A binder for this site has to cover a small greasy patch while satisfying the charged and polar groups around it. Isoleucine and leucine side chains lie among glutamates and asparagines on the target's helices, and a nearby strand presents an acid and a base side by side. The target is a GNAT family N-acetyltransferase from Tenacibaculum, possibly a single domain of the protein.

Target sequence: MIIEHYTEKYYEEFKELSYSWLKEYDLLEESDEIMLNNPELIINNGGYIFIALHDNTLIGTISLEKINNKEYEILKLGVSKEHQGKGIGKKLMEYVIQLGKEKEILKLILHSNRKLTSAISLYTKLGFEEINLVENKFLTADIKMELKML

Starting binder, a 68-residue minibinder: DRETIRRYRRYIARERRRIRRMIRRYFREKYGDDDDDDDGERRRRRARRIFRYFMNRVERRAMEMFFN

The binder meets the site with two helices. Every structure and outcome here is a computed prediction, and none is a laboratory measurement. Each mutant is built from the working design, the best so far, and compared with it. Replaced residues always belong to the binder, and the partners they touch belong to the target.

## Positions 26, 27 and 61

The first mutant has phenylalanine in place of Tyr26, leucine in place of Phe27 and methionine in place of Arg61. On the first helix, Tyr26 lies against the target's Glu30, Glu33 and Ile34 and hydrogen-bonds to Glu33, while Phe27 touches Glu30. On the second, Arg61 meets Asn45.

The predicted effect is strongly negative. No reliable binding arrangement emerges, so the cause cannot be traced.

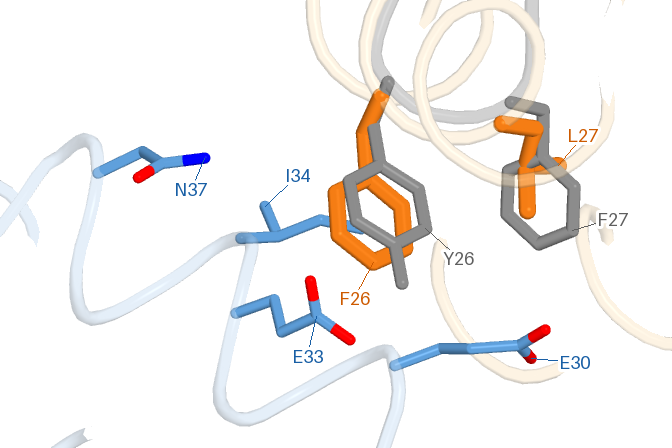
Phe26 and Leu27 laid onto the earlier pose near Glu30, Glu33 and Ile34, with old side chains gray, new ones orange and target residues blue. Only one of the repeated predictions is pictured each time, with dashes for its possible hydrogen bonds; some don't hold up in repeat predictions, and the text doesn't count them.

## Positions 18, 50 and 54

Here methionine stands in place of Arg18, valine in place of Ile50 and tyrosine in place of Phe54. Arg18 grazes the target's Glu40 and Leu41, Ile50 contacts Glu30, Ser31 and Ile34, and Phe54 covers Ile34, Met35 and Leu41.

Together they have a large negative predicted effect. Met18 reaches Leu41, but Val50 loses Ile34, and Tyr54 leaves Leu41 and hydrogen-bonds to the backbone of Ser31 and Met35. Thinner cover over the greasy patch may contribute.

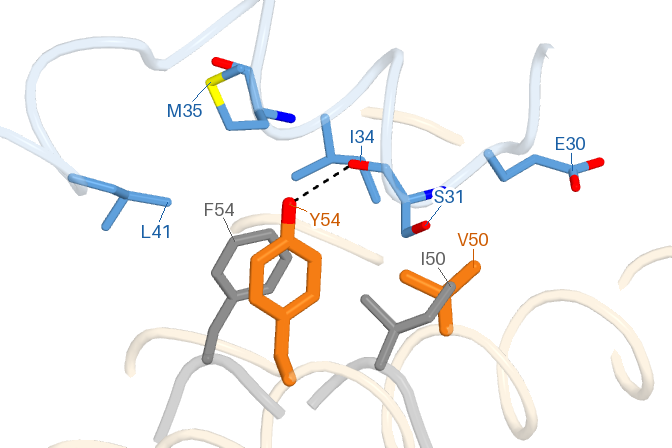
Tyr54 and Val50 with the target's Glu30, Ser31, Ile34, Met35 and Leu41.

## Positions 27, 50 and 64

This mutant carries asparagine in place of Phe27, threonine in place of Ile50 and tyrosine in place of Glu64. The first two old residues touch the target's Glu30, and Glu64 forms a salt bridge with Lys66.

The predicted effect is negative by a wide margin. Thr50 hydrogen-bonds to Glu30 but loses Ile34, Asn27 hardly reaches Glu30, and Tyr64 rests on Asn68 with no salt bridge. The new hydrogen bond seems poor compensation.

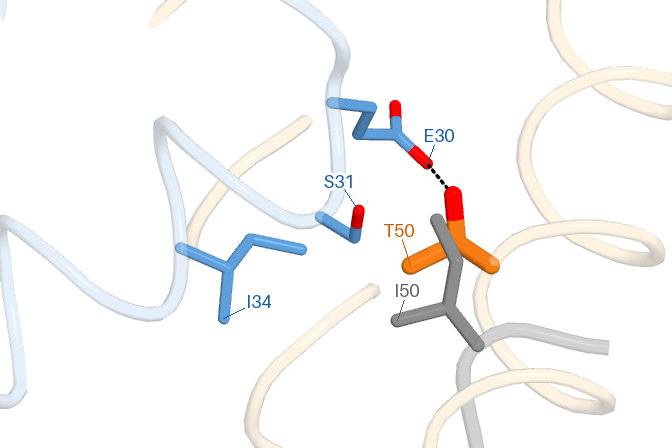
Thr50 beside the target's Glu30, Ser31 and Ile34.

## Positions 31, 57 and 64

Arginine goes in place of Tyr31, asparagine in place of Arg57 and serine in place of Glu64. The originals hydrogen-bond to the target's Glu30, pair with Glu65 and pair with Lys66, respectively.

A strongly negative effect is predicted, and the binder's placement becomes uncertain. Removing charge pairs at the strand is a plausible cause.

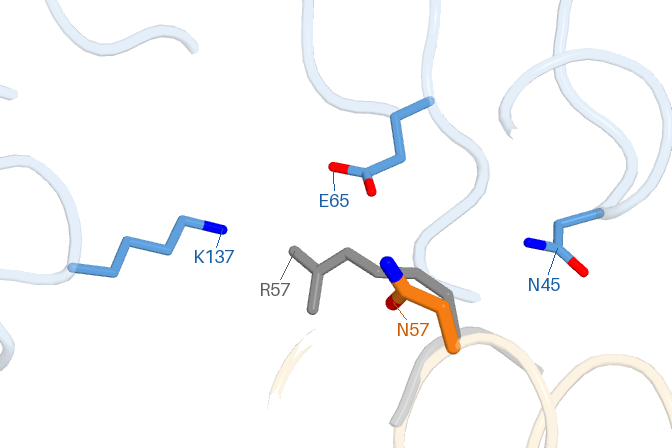
Asn57 laid onto the earlier pose near the target's Asn45, Glu65 and Lys137.

## Position 46

The only replacement is aspartate in place of Arg46, a second-helix residue that lies along the target's Glu30 and forms a salt bridge with it.

Its predicted effect is large and negative, leaving no dependable model of the complex. An attraction has probably become a repulsion between two carboxylates.

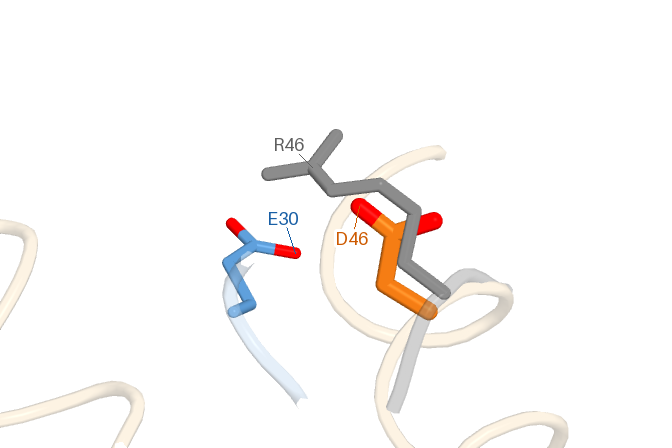
Asp46 laid onto the earlier pose beside the target's Glu30.

## Positions 26, 53 and 60

Next come phenylalanine in place of Tyr26, histidine in place of Tyr53 and serine in place of Arg60. Tyr26 hydrogen-bonds to the target's Glu33, Tyr53 brushes Glu65, Lys137 and Phe138, and Arg60 leans on Ile67.

The predicted effect is positive, and this becomes the working design. Phe26 keeps its packing without the hydrogen bond, His53 hydrogen-bonds to Glu65, and Ser60 only grazes Ile67. The binder's Ile19 also gains Leu41. Histidine may suit the acidic neighbor, though the credit cannot be divided.

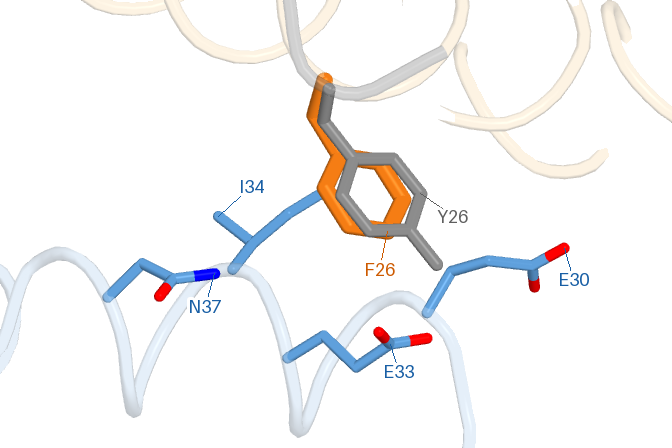
Phe26 with the target's Glu30, Glu33, Ile34 and Asn37.

## Positions 26, 46 and 57

The replacements are threonine in place of Phe26, alanine in place of Arg46 and asparagine in place of Arg57. Phe26 spans the target's Glu30, Glu33 and Ile34, and Arg46 pairs with Glu30. Arg57 pairs with Glu65, touches Asn45 and Ile67, and hydrogen-bonds to the Lys66 backbone.

The predicted effect is heavily negative. Thr26 moves toward Asn37 and Asn38, and Asn57 keeps just a hydrogen bond to Glu65. The binder's Arg42 takes over the Glu30 salt bridge, but the short side chains apparently give up too much.

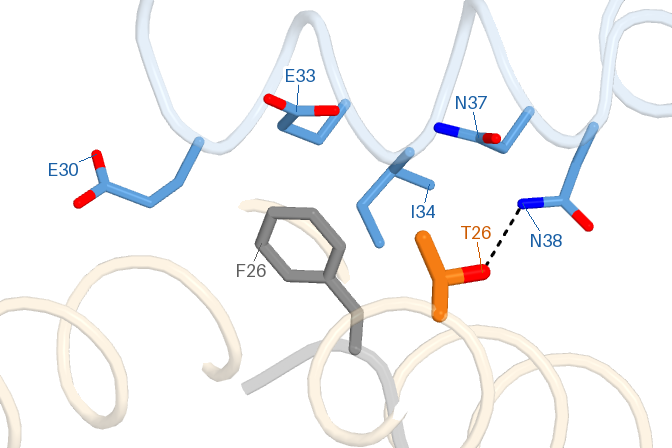
Thr26 with the target's Glu30, Glu33, Ile34, Asn37 and Asn38.

## Positions 27, 50 and 54

This mutant puts glutamine in place of Phe27, valine in place of Ile50 and leucine in place of Phe54. Between them, the old residues cover the target's Glu30, Ser31, Ile34 and Leu41.

The combined predicted effect is strongly negative, with no trustworthy docking. Shrinking so much nonpolar surface at once may leave the patch poorly filled.

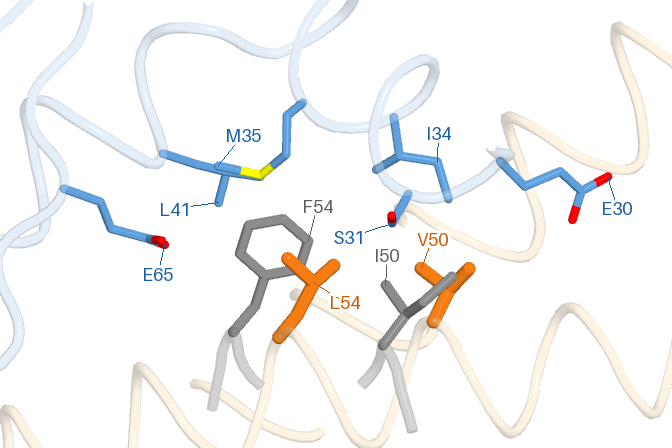
Val50 and Leu54 near the target's Glu30, Ser31, Ile34 and Leu41.

## Positions 23, 61 and 64

Alanine appears in place of Ile23, methionine in place of Arg61 and aspartate in place of Glu64. Ile23 lightly touches the target's Ile34, Arg61 meets Asn45, and Glu64 pairs with Lys66.

A large negative effect is predicted. The binder finds no convincing position, and the modest original contacts do not explain why.

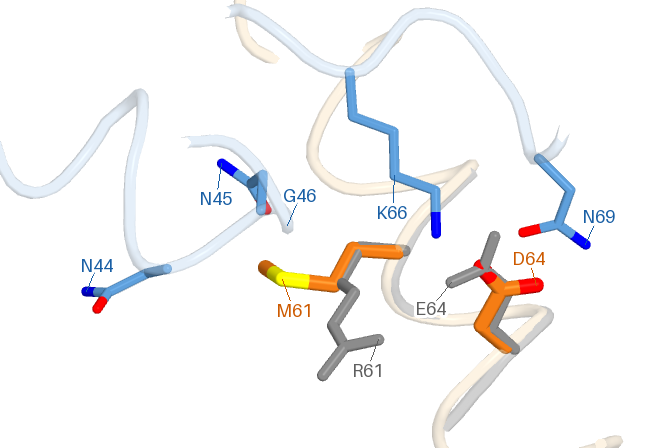
Met61 and Asp64 laid onto the earlier pose near the target's Asn45 and Lys66.

## Positions 54, 57 and 58

The second helix receives methionine in place of Phe54, asparagine in place of Arg57 and threonine in place of Val58. Phe54 bridges the target's Ile34 and Leu41, Arg57 pairs with Glu65, and Val58 skims Asn45.

The predicted effect is sharply negative. Met54 and the binder's Ile19 both lose Leu41. Asn57 hydrogen-bonds to Glu65, but the binder's His53 no longer does. Weaker contact at both patch and strand is the likely cost.

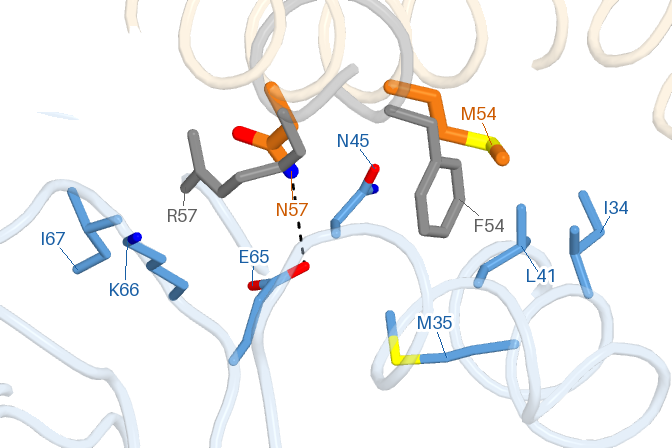
Asn57 and Met54 with the target's Ile34, Leu41, Asn45 and Glu65.

## Positions 26, 27 and 49

Here we have tyrosine in place of Phe26, aspartate in place of Phe27 and lysine in place of Arg49. Both rings touch the target's Glu30, while Arg49 just reaches Lys137.

The predicted effect is strongly negative. The binder shifts, taking Tyr26 over to Asn38 and Leu41 and leaving Asp27 without a stable partner. An acid so near Glu30 may drive the move.

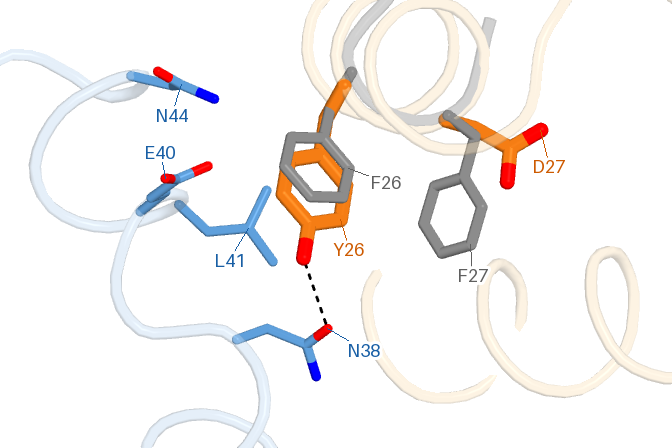
Tyr26 and Asp27, with the old binder laid onto the new pose, near the target's Asn38, Glu40, Leu41 and Asn44.

## Positions 23, 27 and 30

The first helix takes valine in place of Ile23, asparagine in place of Phe27 and threonine in place of Lys30. These positions originally graze the target's Ile34, touch Glu30 and form a salt bridge with Glu33, respectively.

Their predicted effect is large and negative, and the complex cannot be modelled with confidence. Losing both a ring and a charge pair may loosen this helix's hold.

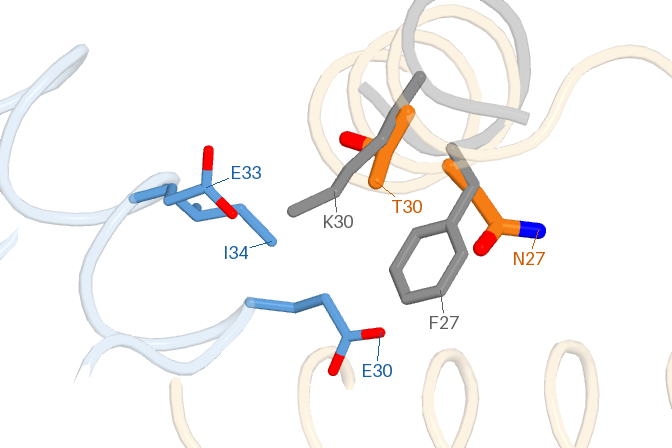
Asn27 and Thr30 laid onto the earlier pose near the target's Glu30, Glu33 and Ile34.

## Position 54

This mutant has only tyrosine in place of Phe54, whose ring rests on the target's Ile34 and Leu41.

The predicted effect is positive, and Tyr54 joins the working design. It keeps Leu41 but loses Ile34, so the contacts do not explain the gain. Its earlier poor showing probably reflects the accompanying Met18 and Val50, or the different background.

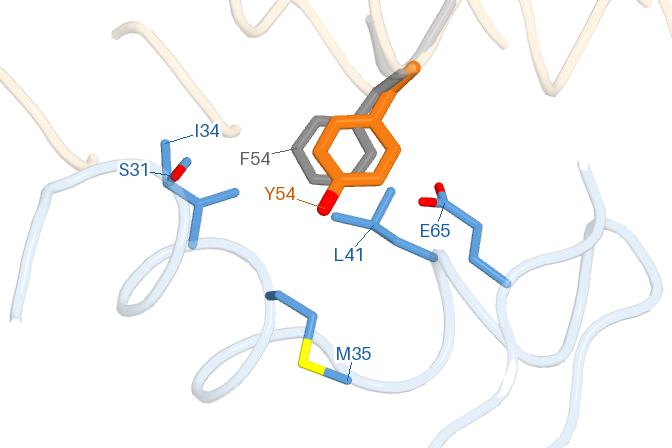
Tyr54 among the target's Ser31, Ile34, Met35, Leu41 and Glu65.

## Positions 4, 61 and 64

Isoleucine goes in place of Thr4, valine in place of Arg61 and aspartate in place of Glu64. Thr4 has no lasting partner, Arg61 touches the target's Asn45 near the like-charged Lys66, and Glu64 pairs with Lys66.

The predicted effect is negative. Val61 and Asp64 preserve the packing and the pairing, and Ile4 stays clear of the target. A salt bridge between the binder's Arg18 and the target's Glu40 disappears, but the cause of the decline is unclear.

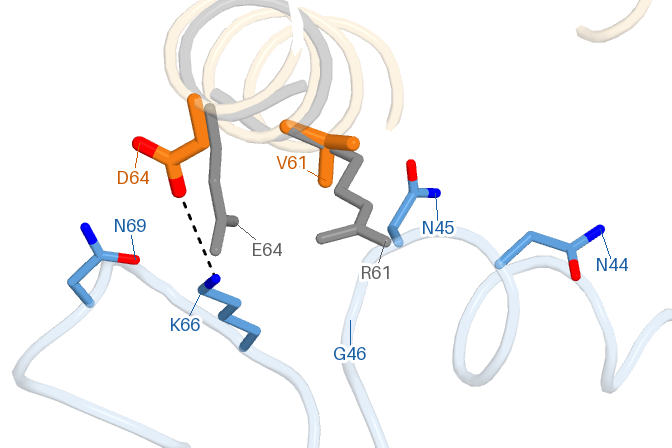
Val61 and Asp64 near the target's Asn44, Asn45 and Lys66.

## Position 10

The replacement is glutamate in place of Arg10, a first-helix residue with no consistent target contact.

The predicted effect is neutral, and Arg10 stays. Glu10 also has no partner, which is presumably why reversing the charge matters so little.

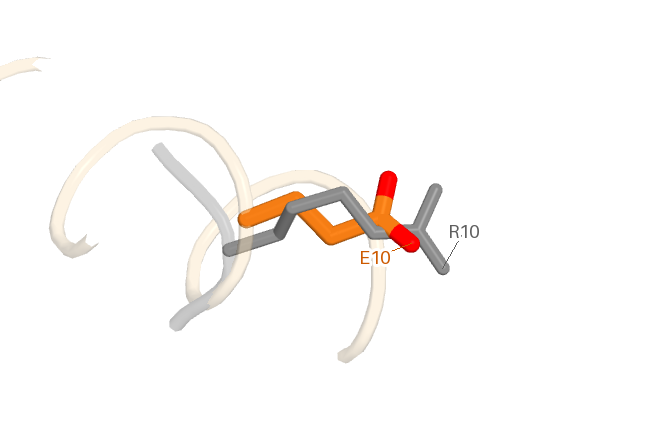
Glutamate in place of Arg10, with no target residue close enough to draw.

## Positions 22, 29 and 61

This mutant combines isoleucine in place of Met22, aspartate in place of Glu29 and valine in place of Arg61. Met22 sits on the target's Asn38 and Leu41, Glu29 has no steady partner, and Arg61 meets Asn45.

The predicted effect is negligible, so the working design stands. Ile22 keeps both partners, and Val61 touches Asn45 and Lys66. The binder's Arg57 gains a salt bridge to Glu73 while Arg18 loses its own to Glu40, so gains and losses may cancel.

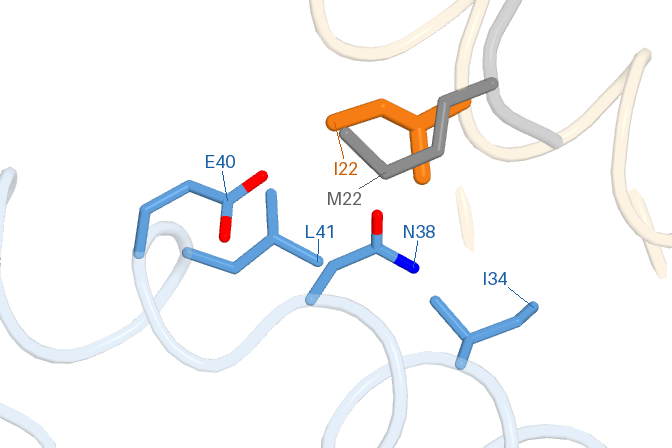
Ile22 with the target's Ile34, Asn38, Glu40 and Leu41.

## Position 57

Glutamate stands in place of Arg57, which pairs with the target's Glu65 and also contacts Asn45, Ile67 and the Lys66 backbone, close to the like-charged Lys137.

A negative effect is predicted. Glu57 touches only Glu65, now acid against acid. Pairing with Glu65 seems to matter more than any repulsion from Lys137.

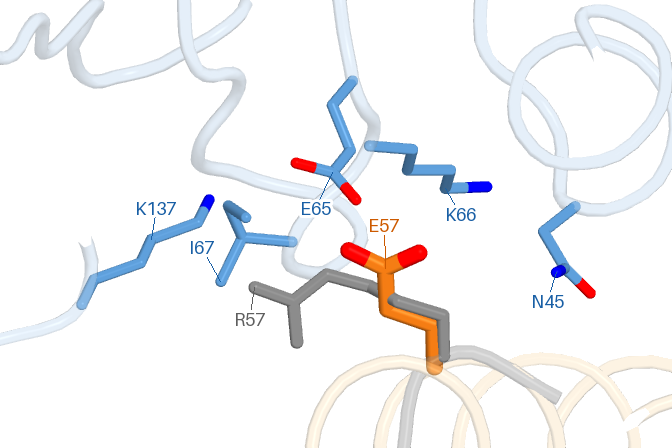
Glu57 with the target's Asn45, Glu65, Lys66, Ile67 and Lys137.

## Position 64

The single replacement is aspartate in place of Glu64, the salt-bridge partner of the target's Lys66.

Its predicted effect is neutral, and Glu64 remains. The shorter acid still reaches Lys66, suggesting that Asp64 alone does not account for the declines in earlier mutants carrying it.

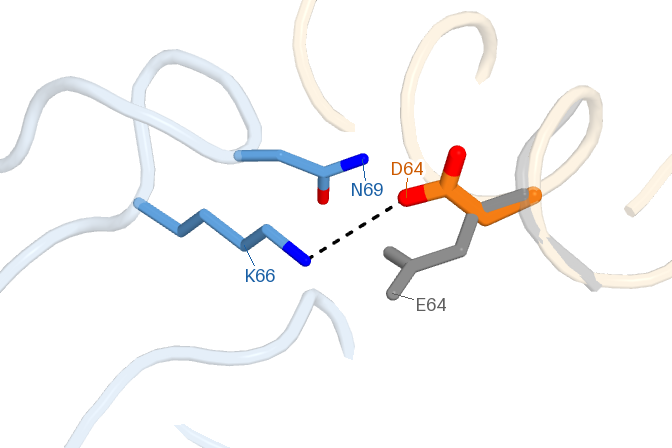
Asp64 near the target's Lys66 and Asn69.

## Positions 19, 26 and 60

Alanine goes in place of Ile19, isoleucine in place of Phe26 and asparagine in place of Ser60. Ile19 touches the target's Leu41, Phe26 spans Glu30, Glu33 and Ile34, and Ser60 brushes Ile67.

The predicted effect is strongly negative. Ala19 loses the target and Ile26 exchanges Glu30 for Asn37. Asn60 hydrogen-bonds to the Ile67 backbone, which apparently cannot offset the lost packing.

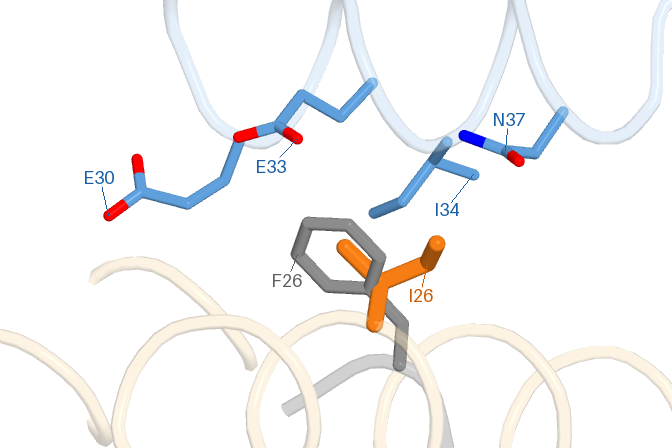
Ile26 with the target's Glu30, Glu33, Ile34 and Asn37.

## What the predictions favor

The best design overall carries Phe26, His53, Tyr54 and Ser60. It has a confidently predicted interface and ranks above the starting binder.

Its sequence: DRETIRRYRRYIARERRRIRRMIRRFFREKYGDDDDDDDGERRRRRARRIFRHYMNRVESRAMEMFFN

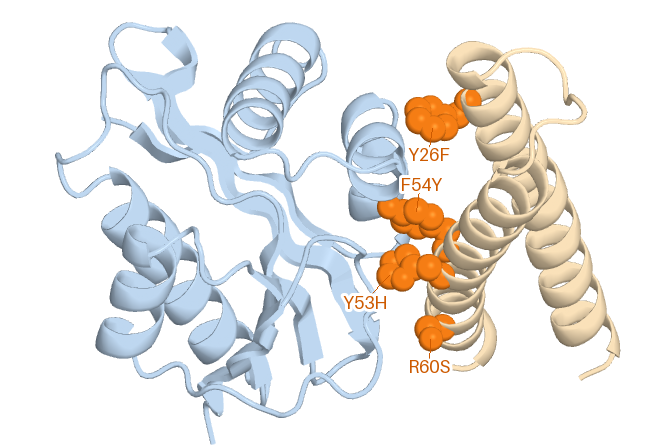
The whole final complex, with the target pale blue, the binder pale orange and side chains that differ from the start as orange spheres.

The predictions favor substantial nonpolar side chains over the target's Ile34 and Leu41, supplied by the binder's Ile19, Met22, Phe26, Ile50 and Tyr54, with Phe27 against the target's Glu30. At position 54, tyrosine outperforms phenylalanine in a direct comparison. Smaller or more polar residues at 19, 26, 27 and 50 fare badly, though always alongside other replacements.

Around that patch, the predictions favor complementary charge. The clearest cases are the binder's Arg46 facing the target's Glu30 and Arg57 facing Glu65, where an acid is unfavorable even as the sole replacement. The binder's Lys30 and Arg18 pair with the target's Glu33 and Glu40, Tyr31 and His53 hydrogen-bond to Glu30 and Glu65, and either acid at position 64 serves Lys66. Binder positions 10, 22 and 61 show some tolerance. The moves to avoid are pointing acids at the target's glutamates and trading broad packing or a salt bridge for a lone hydrogen bond.